# Reading a minibinder interface on a BON domain protein

A phenylalanine sat at the start of a helix in the target, a BON domain protein from Posidoniimonas, with a tyrosine next to it and loops nearby. A 65-residue minibinder was modelled against this site.

Target sequence: MNGVANSVVPRPTPQTLVRLARTRIEHNDHFAGHLESVEVTYCEGSVVLSGRVPSFYLKSVLQTAVGPLPAGCRVENRVDVVCCGGLSSPSPSRD

Starting binder sequence: PPVIILILPSMSGEDIDALLRKNKDAVADGNVEFQILPGVSEKLIKLLMLMYKNASEQFKREKAS

Modelled complex:
Amino acid sequence: MNGVANSVVPRPTPQTLVRLARTRIEHNDHFAGHLESVEVTYCEGSVVLSGRVPSFYLKSVLQTAVGPLPAGCRVENRVDVVCCGGLSSPSPSRD
Amino acid sequence: PPVIILILPSMSGEDIDALLRKNKDAVADGNVEFQILPGVSEKLIKLLMLMYKNASEQFKREKAS
Repeated sequence: MNGVANSVVPRPTPQTLVRLARTRIEHNDHFAGHLESVEVTYCEGSVVLSGRVPSFYLKSVLQTAVGPLPAGCRVENRVDVVCCGGLSSPSPSRD
Repeated sequence: PPVIILILPSMSGEDIDALLRKNKDAVADGNVEFQILPGVSEKLIKLLMLMYKNASEQFKREKAS
């Protein structure tokens, strides 16, 4: 078994960037136990947050929790806010 | 005329969320004026601006569909 000398500093892979973002979200107290509704993916140089949260507050906390990523990778927050009535017929509206 | 929304120092992110949802049309149209009362923290103002941007973008999408 040959050891490979890795003298070149590897740039972050998309999977590494996604894992970093997911770990930051998982470590935030606001999202403990609620991560299944949020997906973290990578698209064309950006980490993309998608899925659903129940308020614009939580959407904002999510973006702040991820913060800046290495290598100038941008974060695109595509998470939708679903306040209980946004997907239903207009029988008693919560708006 | 813009819809005026008062922001109080005791408000939480949940309170701001409710205000934005209450005023979907004005938020979607960018027709809102926030009046920030004394004592509101810079942290809350930054939160408000991010939430407003996100809500405006989403409500515009919902109106267009």

The binder's second helix surrounded that residue, target Phe56, with Met51, Ala55, Gln58 and Phe59, while its first helix offered hydrogen bonds to the target backbone. All structures and outcomes described here were computed, not measured. Each candidate was made from the reference, meaning the best design so far, and its mutations were kept only if it became the new reference.

## Around target Phe56

F59K placed the first candidate far below the reference in predicted binding. Binder Phe59 had rested against target Phe56, and with lysine there the complex could not be modelled reliably. A charged side chain was probably a poor partner for the aromatic ring.

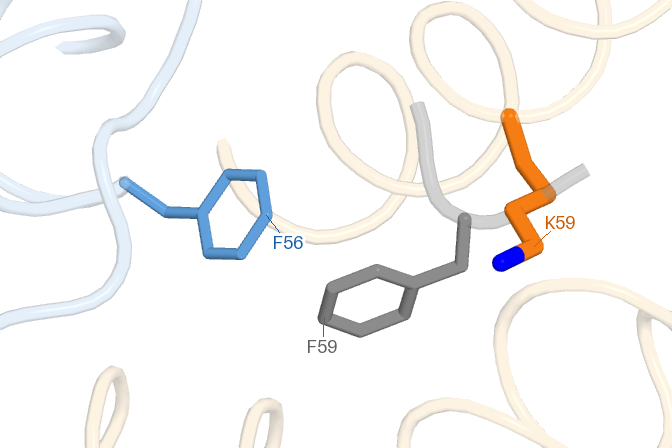
Close-up of F59K with target Phe56, showing the old side chain in gray, the new one in orange and the target in blue. Only one of the repeated predictions is pictured each time, with dashes for its possible hydrogen bonds; the description keeps to bonds found in a majority of the models.

When D17Q was introduced, binding was predicted to weaken sharply. Binder Asp17 had touched target Ser55 and hydrogen-bonded to the backbone of target Phe56. The glutamine variant had no dependable pose, so one can only infer that a longer, neutral side chain suited this backbone site poorly.

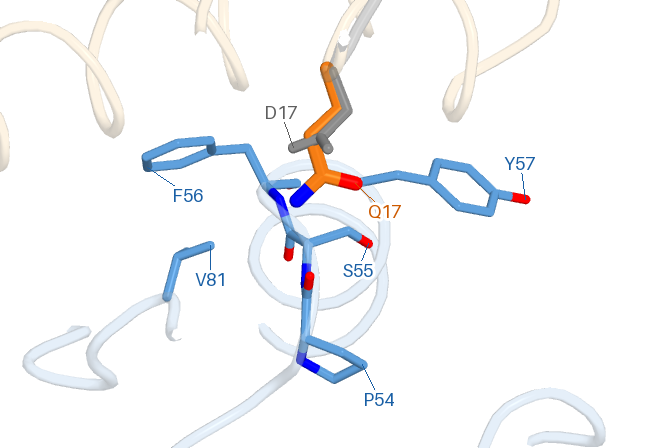
D17Q laid onto the earlier pose, with target Ser55, Phe56 and Tyr57.

Once R21K was made, the modelled interaction strengthened greatly, and this candidate became the reference. Binder Lys21 kept arginine's hydrogen bond to the backbone of target Pro54 and its contact with target Cys83, and also reached target Phe56. The slimmer side chain may have fitted more easily beside the ring.

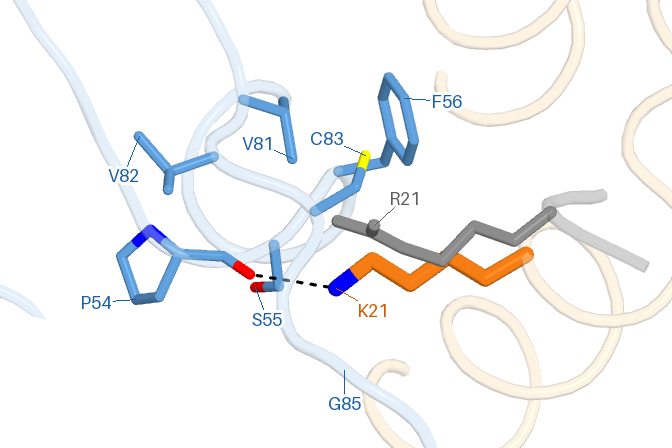
R21K with target Pro54, Phe56 and Cys83.

Given K21Q+L44R, the candidate was expected to surpass the reference, and both mutations were carried forward. Binder Gln21 gave up target Pro54 and Cys83 but stayed against Phe56, while binder position 44 had no lasting contact before or after. Elsewhere, binder Leu47 gained target Ser60 and Val61, and binder Leu50 gained target Gln63. Closer packing along the target helix may explain the gain, but neither mutation could be credited alone.

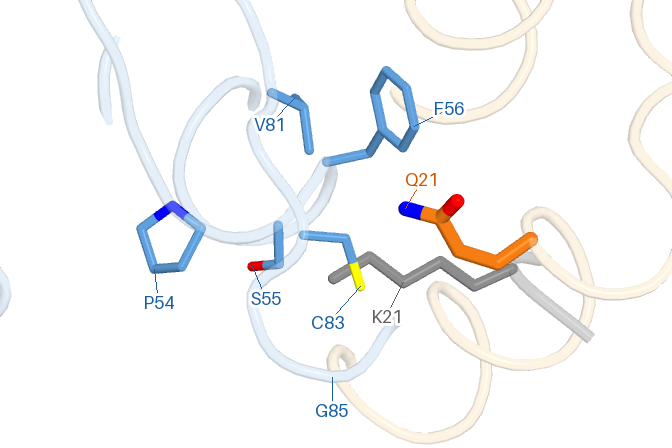
K21Q with target Pro54, Phe56 and Cys83.

## The binder's loop and strand

L37A came out about level with the reference in predicted binding and was not kept. Neither leucine nor alanine at this binder loop position made steady contact with the target.

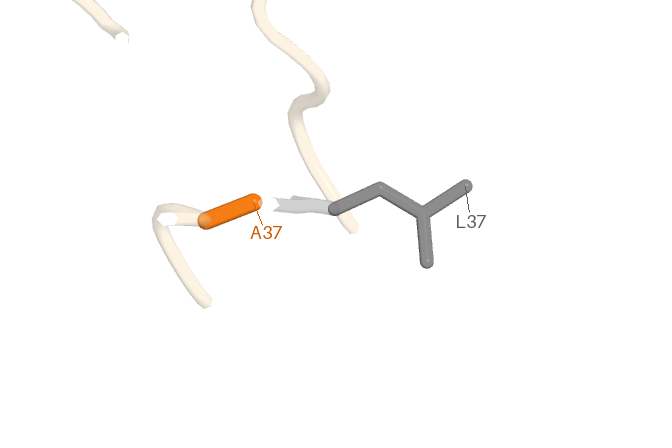
L37A, with no target residue near enough to draw.

With L6K, binding was predicted to stay about the same, and the reference stood. This binder strand position did not engage the target with either side chain, which probably explains why a new charge mattered so little.

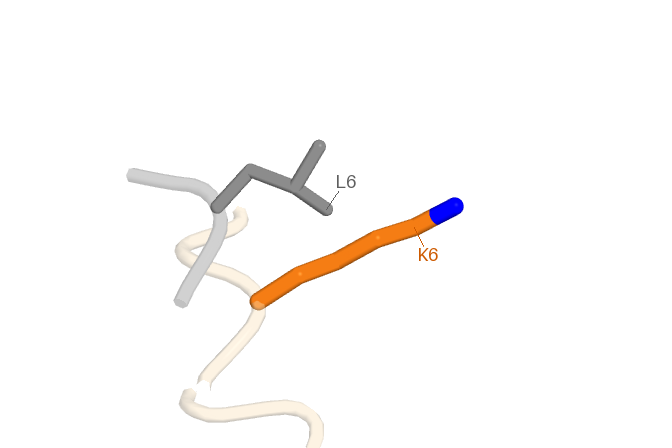
L6K, with no target residue within drawing range.

## Along the target helix and its flanking loops

Once E14A was introduced, the computed interaction weakened. Binder Glu14 had hydrogen-bonded to target Ser55 and lain against target Tyr57, and alanine held neither contact. Glutamate seemed to do two jobs, accepting a hydrogen bond at its tip and packing with its carbon stem.

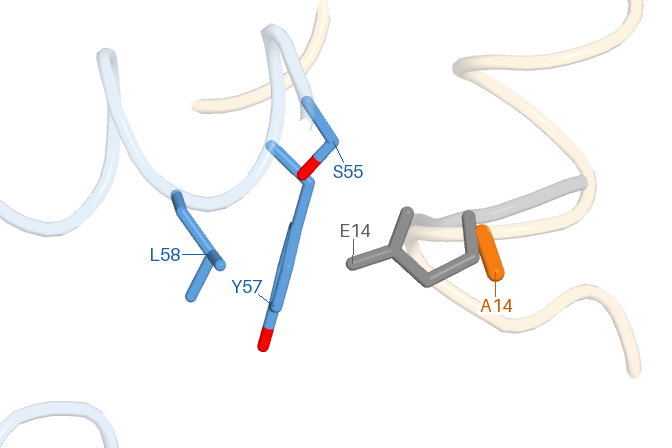
E14A with target Ser55, Tyr57 and Leu58.

The L50K+N54Q candidate was expected to fall far short of the reference. Binder Leu50 had packed against target Ser60 and Gln63, whereas lysine only grazed Ser60. Binder Gln54 kept target Lys59 and reached Phe56, but lacked asparagine's hydrogen bond to Ser60. Binder Leu47 also lost target Ser60 and Val61. The helices apparently fitted together less well, though either mutation could have been responsible.

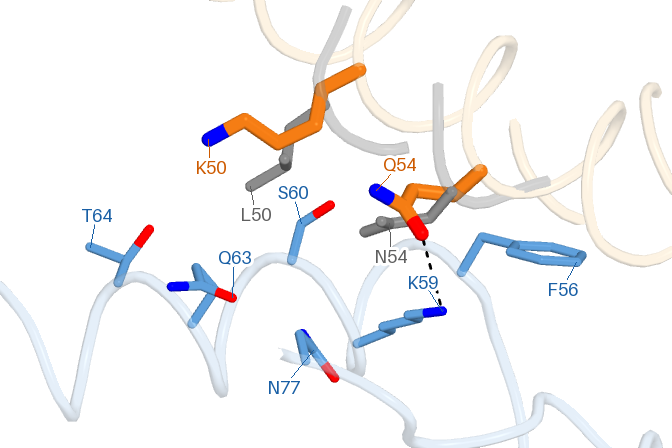
L50K+N54Q with target Phe56, Lys59, Ser60 and Gln63.

The prediction for D17S+Q58H put it below the reference. Binder Ser17 preserved the hydrogen bond to the backbone of target Phe56 but lost aspartate's packing. Binder His58 still touched target Phe56 and Val81, without glutamine's hydrogen bond to the Val81 backbone. Binder Gln21 also left target Phe56, and the salt bridge from binder Arg61 to target Asp80 disappeared. These losses may have added up.

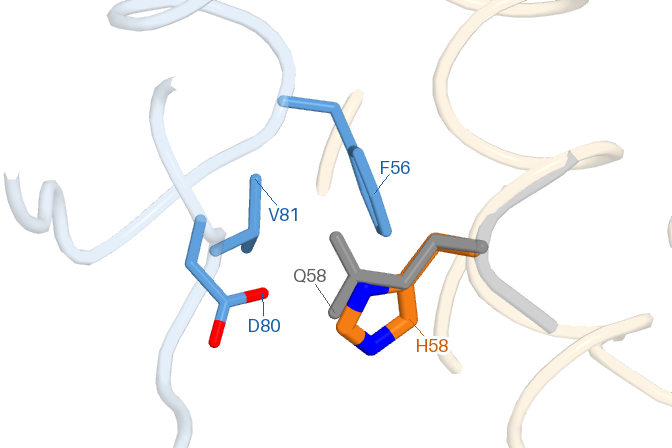
Q58H with target Phe56, Asp80 and Val81, the old binder laid onto the new pose.

When G13A was introduced, predicted binding dropped steeply. Binder Gly13 had only brushed target Tyr57, and alanine packed against it. Binder Asp17 gained a hydrogen bond to that tyrosine's backbone, but binder Glu14 lost its packing on the tyrosine. Even a methyl group may have disturbed how the first helix sat here, despite the added contacts.

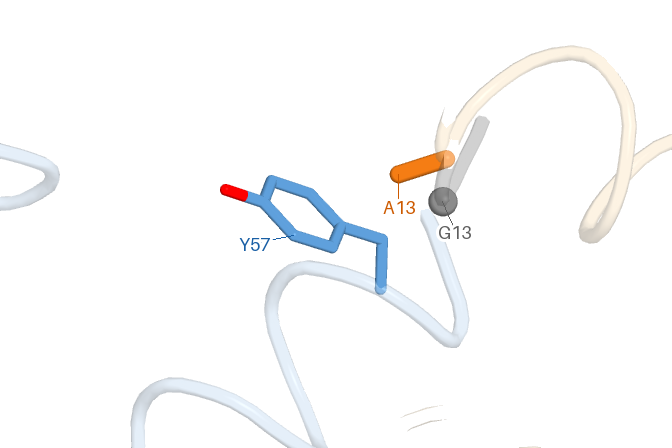
G13A with target Tyr57.

Once P1S+M49K+F59L was made, the modelled interaction strengthened, and all three mutations entered the reference. Binder positions 1 and 49 had no stable target contact in either form, and binder Leu59 met target Phe56 as phenylalanine had. Set beside F59K, this suggested that position 59 needed a hydrophobic side chain, though not necessarily an aromatic one. The contacts did not reveal the source of the gain.

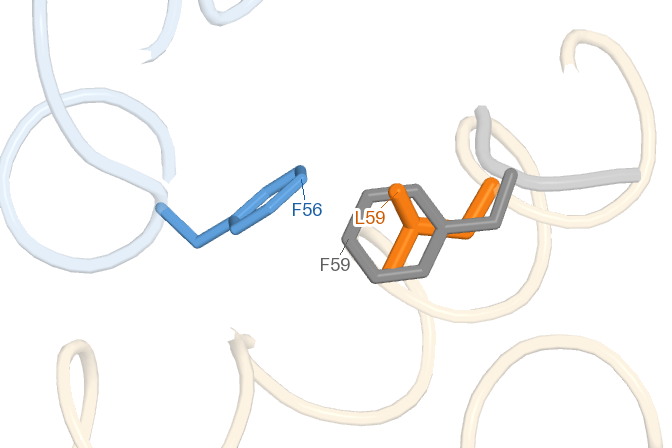
F59L with target Phe56.

Given L50R, the candidate was expected to bind far less well than the reference. Binder Arg50 kept target Ser60 and traded packing on Gln63 for a hydrogen bond to Thr64. Meanwhile, binder Leu47 lost target Val61, and binder Leu59 lost target Phe56. The new polar bond apparently could not repay the packing that leucine had supported.

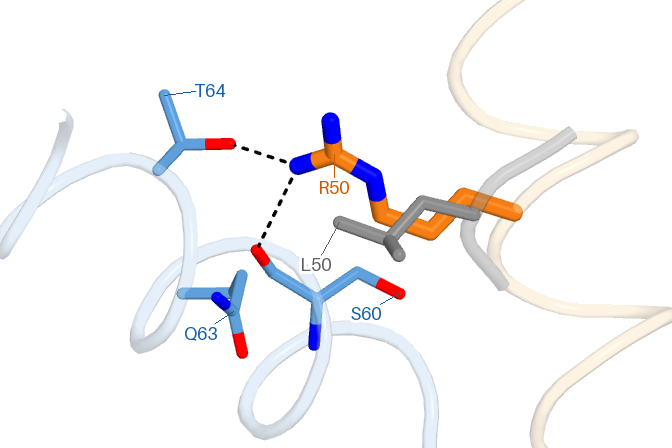
L50R with target Ser60, Gln63 and Thr64.

G13S ranked far below the reference in computed binding. Like alanine, serine pressed against target Tyr57. Binder Asp17 gained contacts with target Phe56 and the Tyr57 backbone, but binder Glu14 lost both target Ser55 and Tyr57. Two small side chains of different polarity had now fared alike, which pointed to a lack of room.

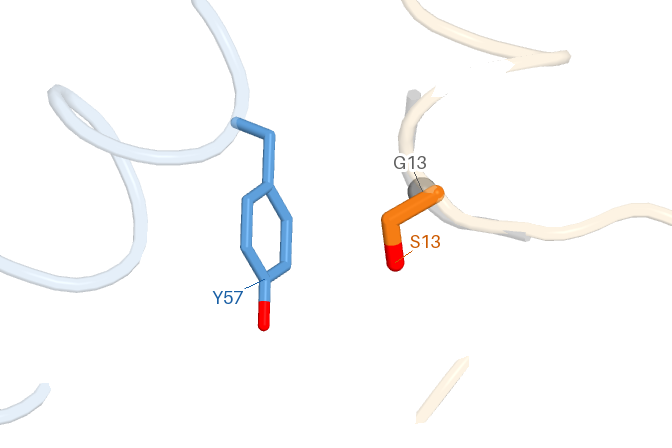
G13S with target Tyr57, the old binder laid onto the new pose.

## The target's Asp80 loop and the binder's periphery

With Q21R+Q58Y, binding was predicted to weaken greatly. Binder Arg21 touched target Phe56 and restored the hydrogen bond to the Pro54 backbone. Binder Tyr58 lay against target Phe56 and Asp80 but lost Val81, including the backbone hydrogen bond. New contacts from binder Asp17 and Met51 did not compensate. Both mutations were plausible causes, since arginine had earlier trailed lysine at position 21 and the His58 candidate had lost the same bond.

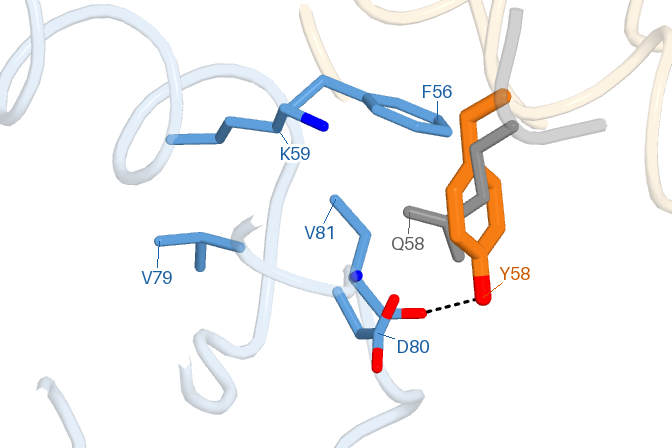
Q58Y with target Phe56, Asp80 and Val81.

Once E62R was introduced, the modelled interaction weakened. Binder Glu62 had scarcely reached target Val81, whereas arginine hydrogen-bonded to its backbone and formed a salt bridge with target Asp80. These gains did not explain the result, although repulsion from neighbouring binder Arg61 was one possibility.

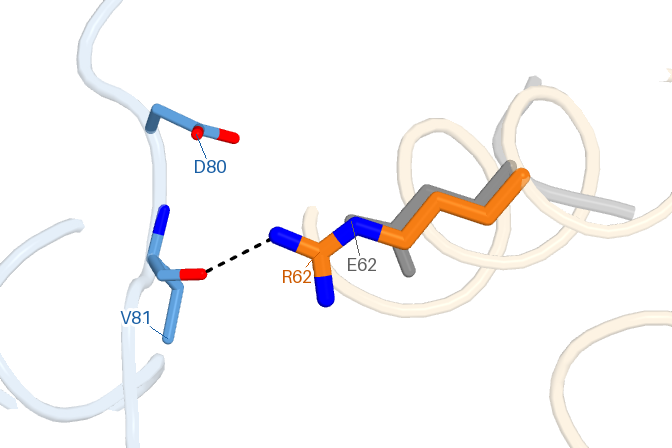
E62R with target Asp80 and Val81.

The L6K+P38E candidate was expected to roughly equal the reference and was not adopted. Neither binder position held a target contact before or after, consistent with the earlier result for L6K alone.

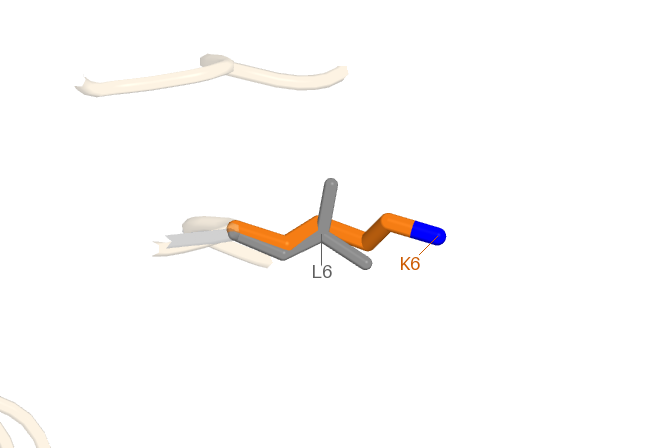
L6K, with the old binder laid onto the new pose and no target residue close enough to draw.

Predicted binding for R61V lay far below that of the reference. Binder Arg61 had formed the salt bridge with target Asp80, and the valine variant could not be placed on the target with confidence. A short, uncharged side chain cannot make that pairing, which may have anchored this end of the second helix.

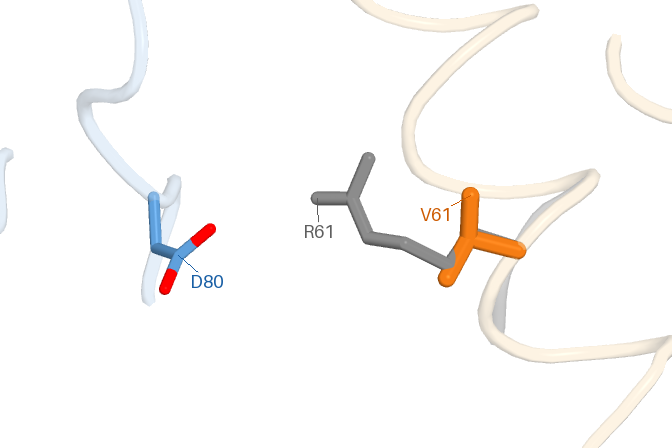
R61V laid onto the earlier pose, with target Asp80.

## The whole interface

The best design was the reference established by P1S+M49K+F59L. It differed from the start by P1S+R21Q+L44R+M49K+F59L, was predicted to bind far better, and had a confidently modelled interface.

Final binder sequence: SPVIILILPSMSGEDIDALLQKNKDAVADGNVEFQILPGVSEKRIKLLKLMYKNASEQLKREKAS

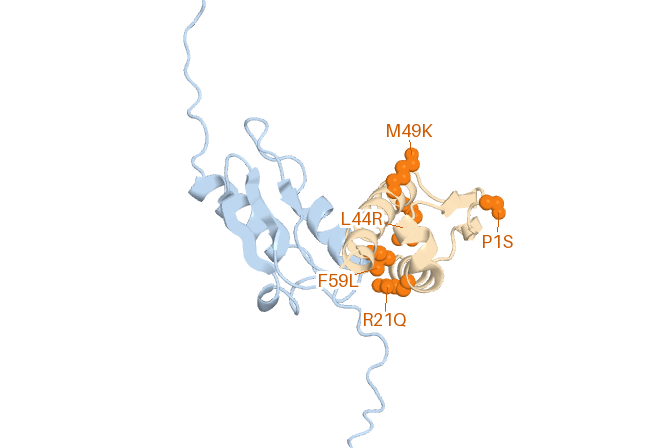
The final complex, with the target in pale blue, the binder in pale orange and side chains that differ from the start as orange spheres.

The predictions favored a hydrophobic surface over target Phe56 and Tyr57, supplied by binder Met51, Ala55 and a nonpolar residue at position 59, and continued along the target helix by binder Leu47 and Leu50. Binder positions 47, 51 and 55 were never varied, so their roles rested on contacts alone. At binder position 21, lysine was preferred to arginine, and glutamine did better still when accompanied by L44R.

Around that core, the favored binder kept well-placed polar groups: Glu14 for target Ser55, Asp17 for the target Phe56 backbone, and Arg61 for target Asp80. Binder Asn54 and Gln58 added hydrogen bonds to target Ser60 and the Val81 backbone, though both were changed only alongside other mutations. The predictions argued against adding a side chain at binder Gly13, placing positive charge at binder positions 50, 59 or 62, or giving up those polar partners, even in exchange for new contacts.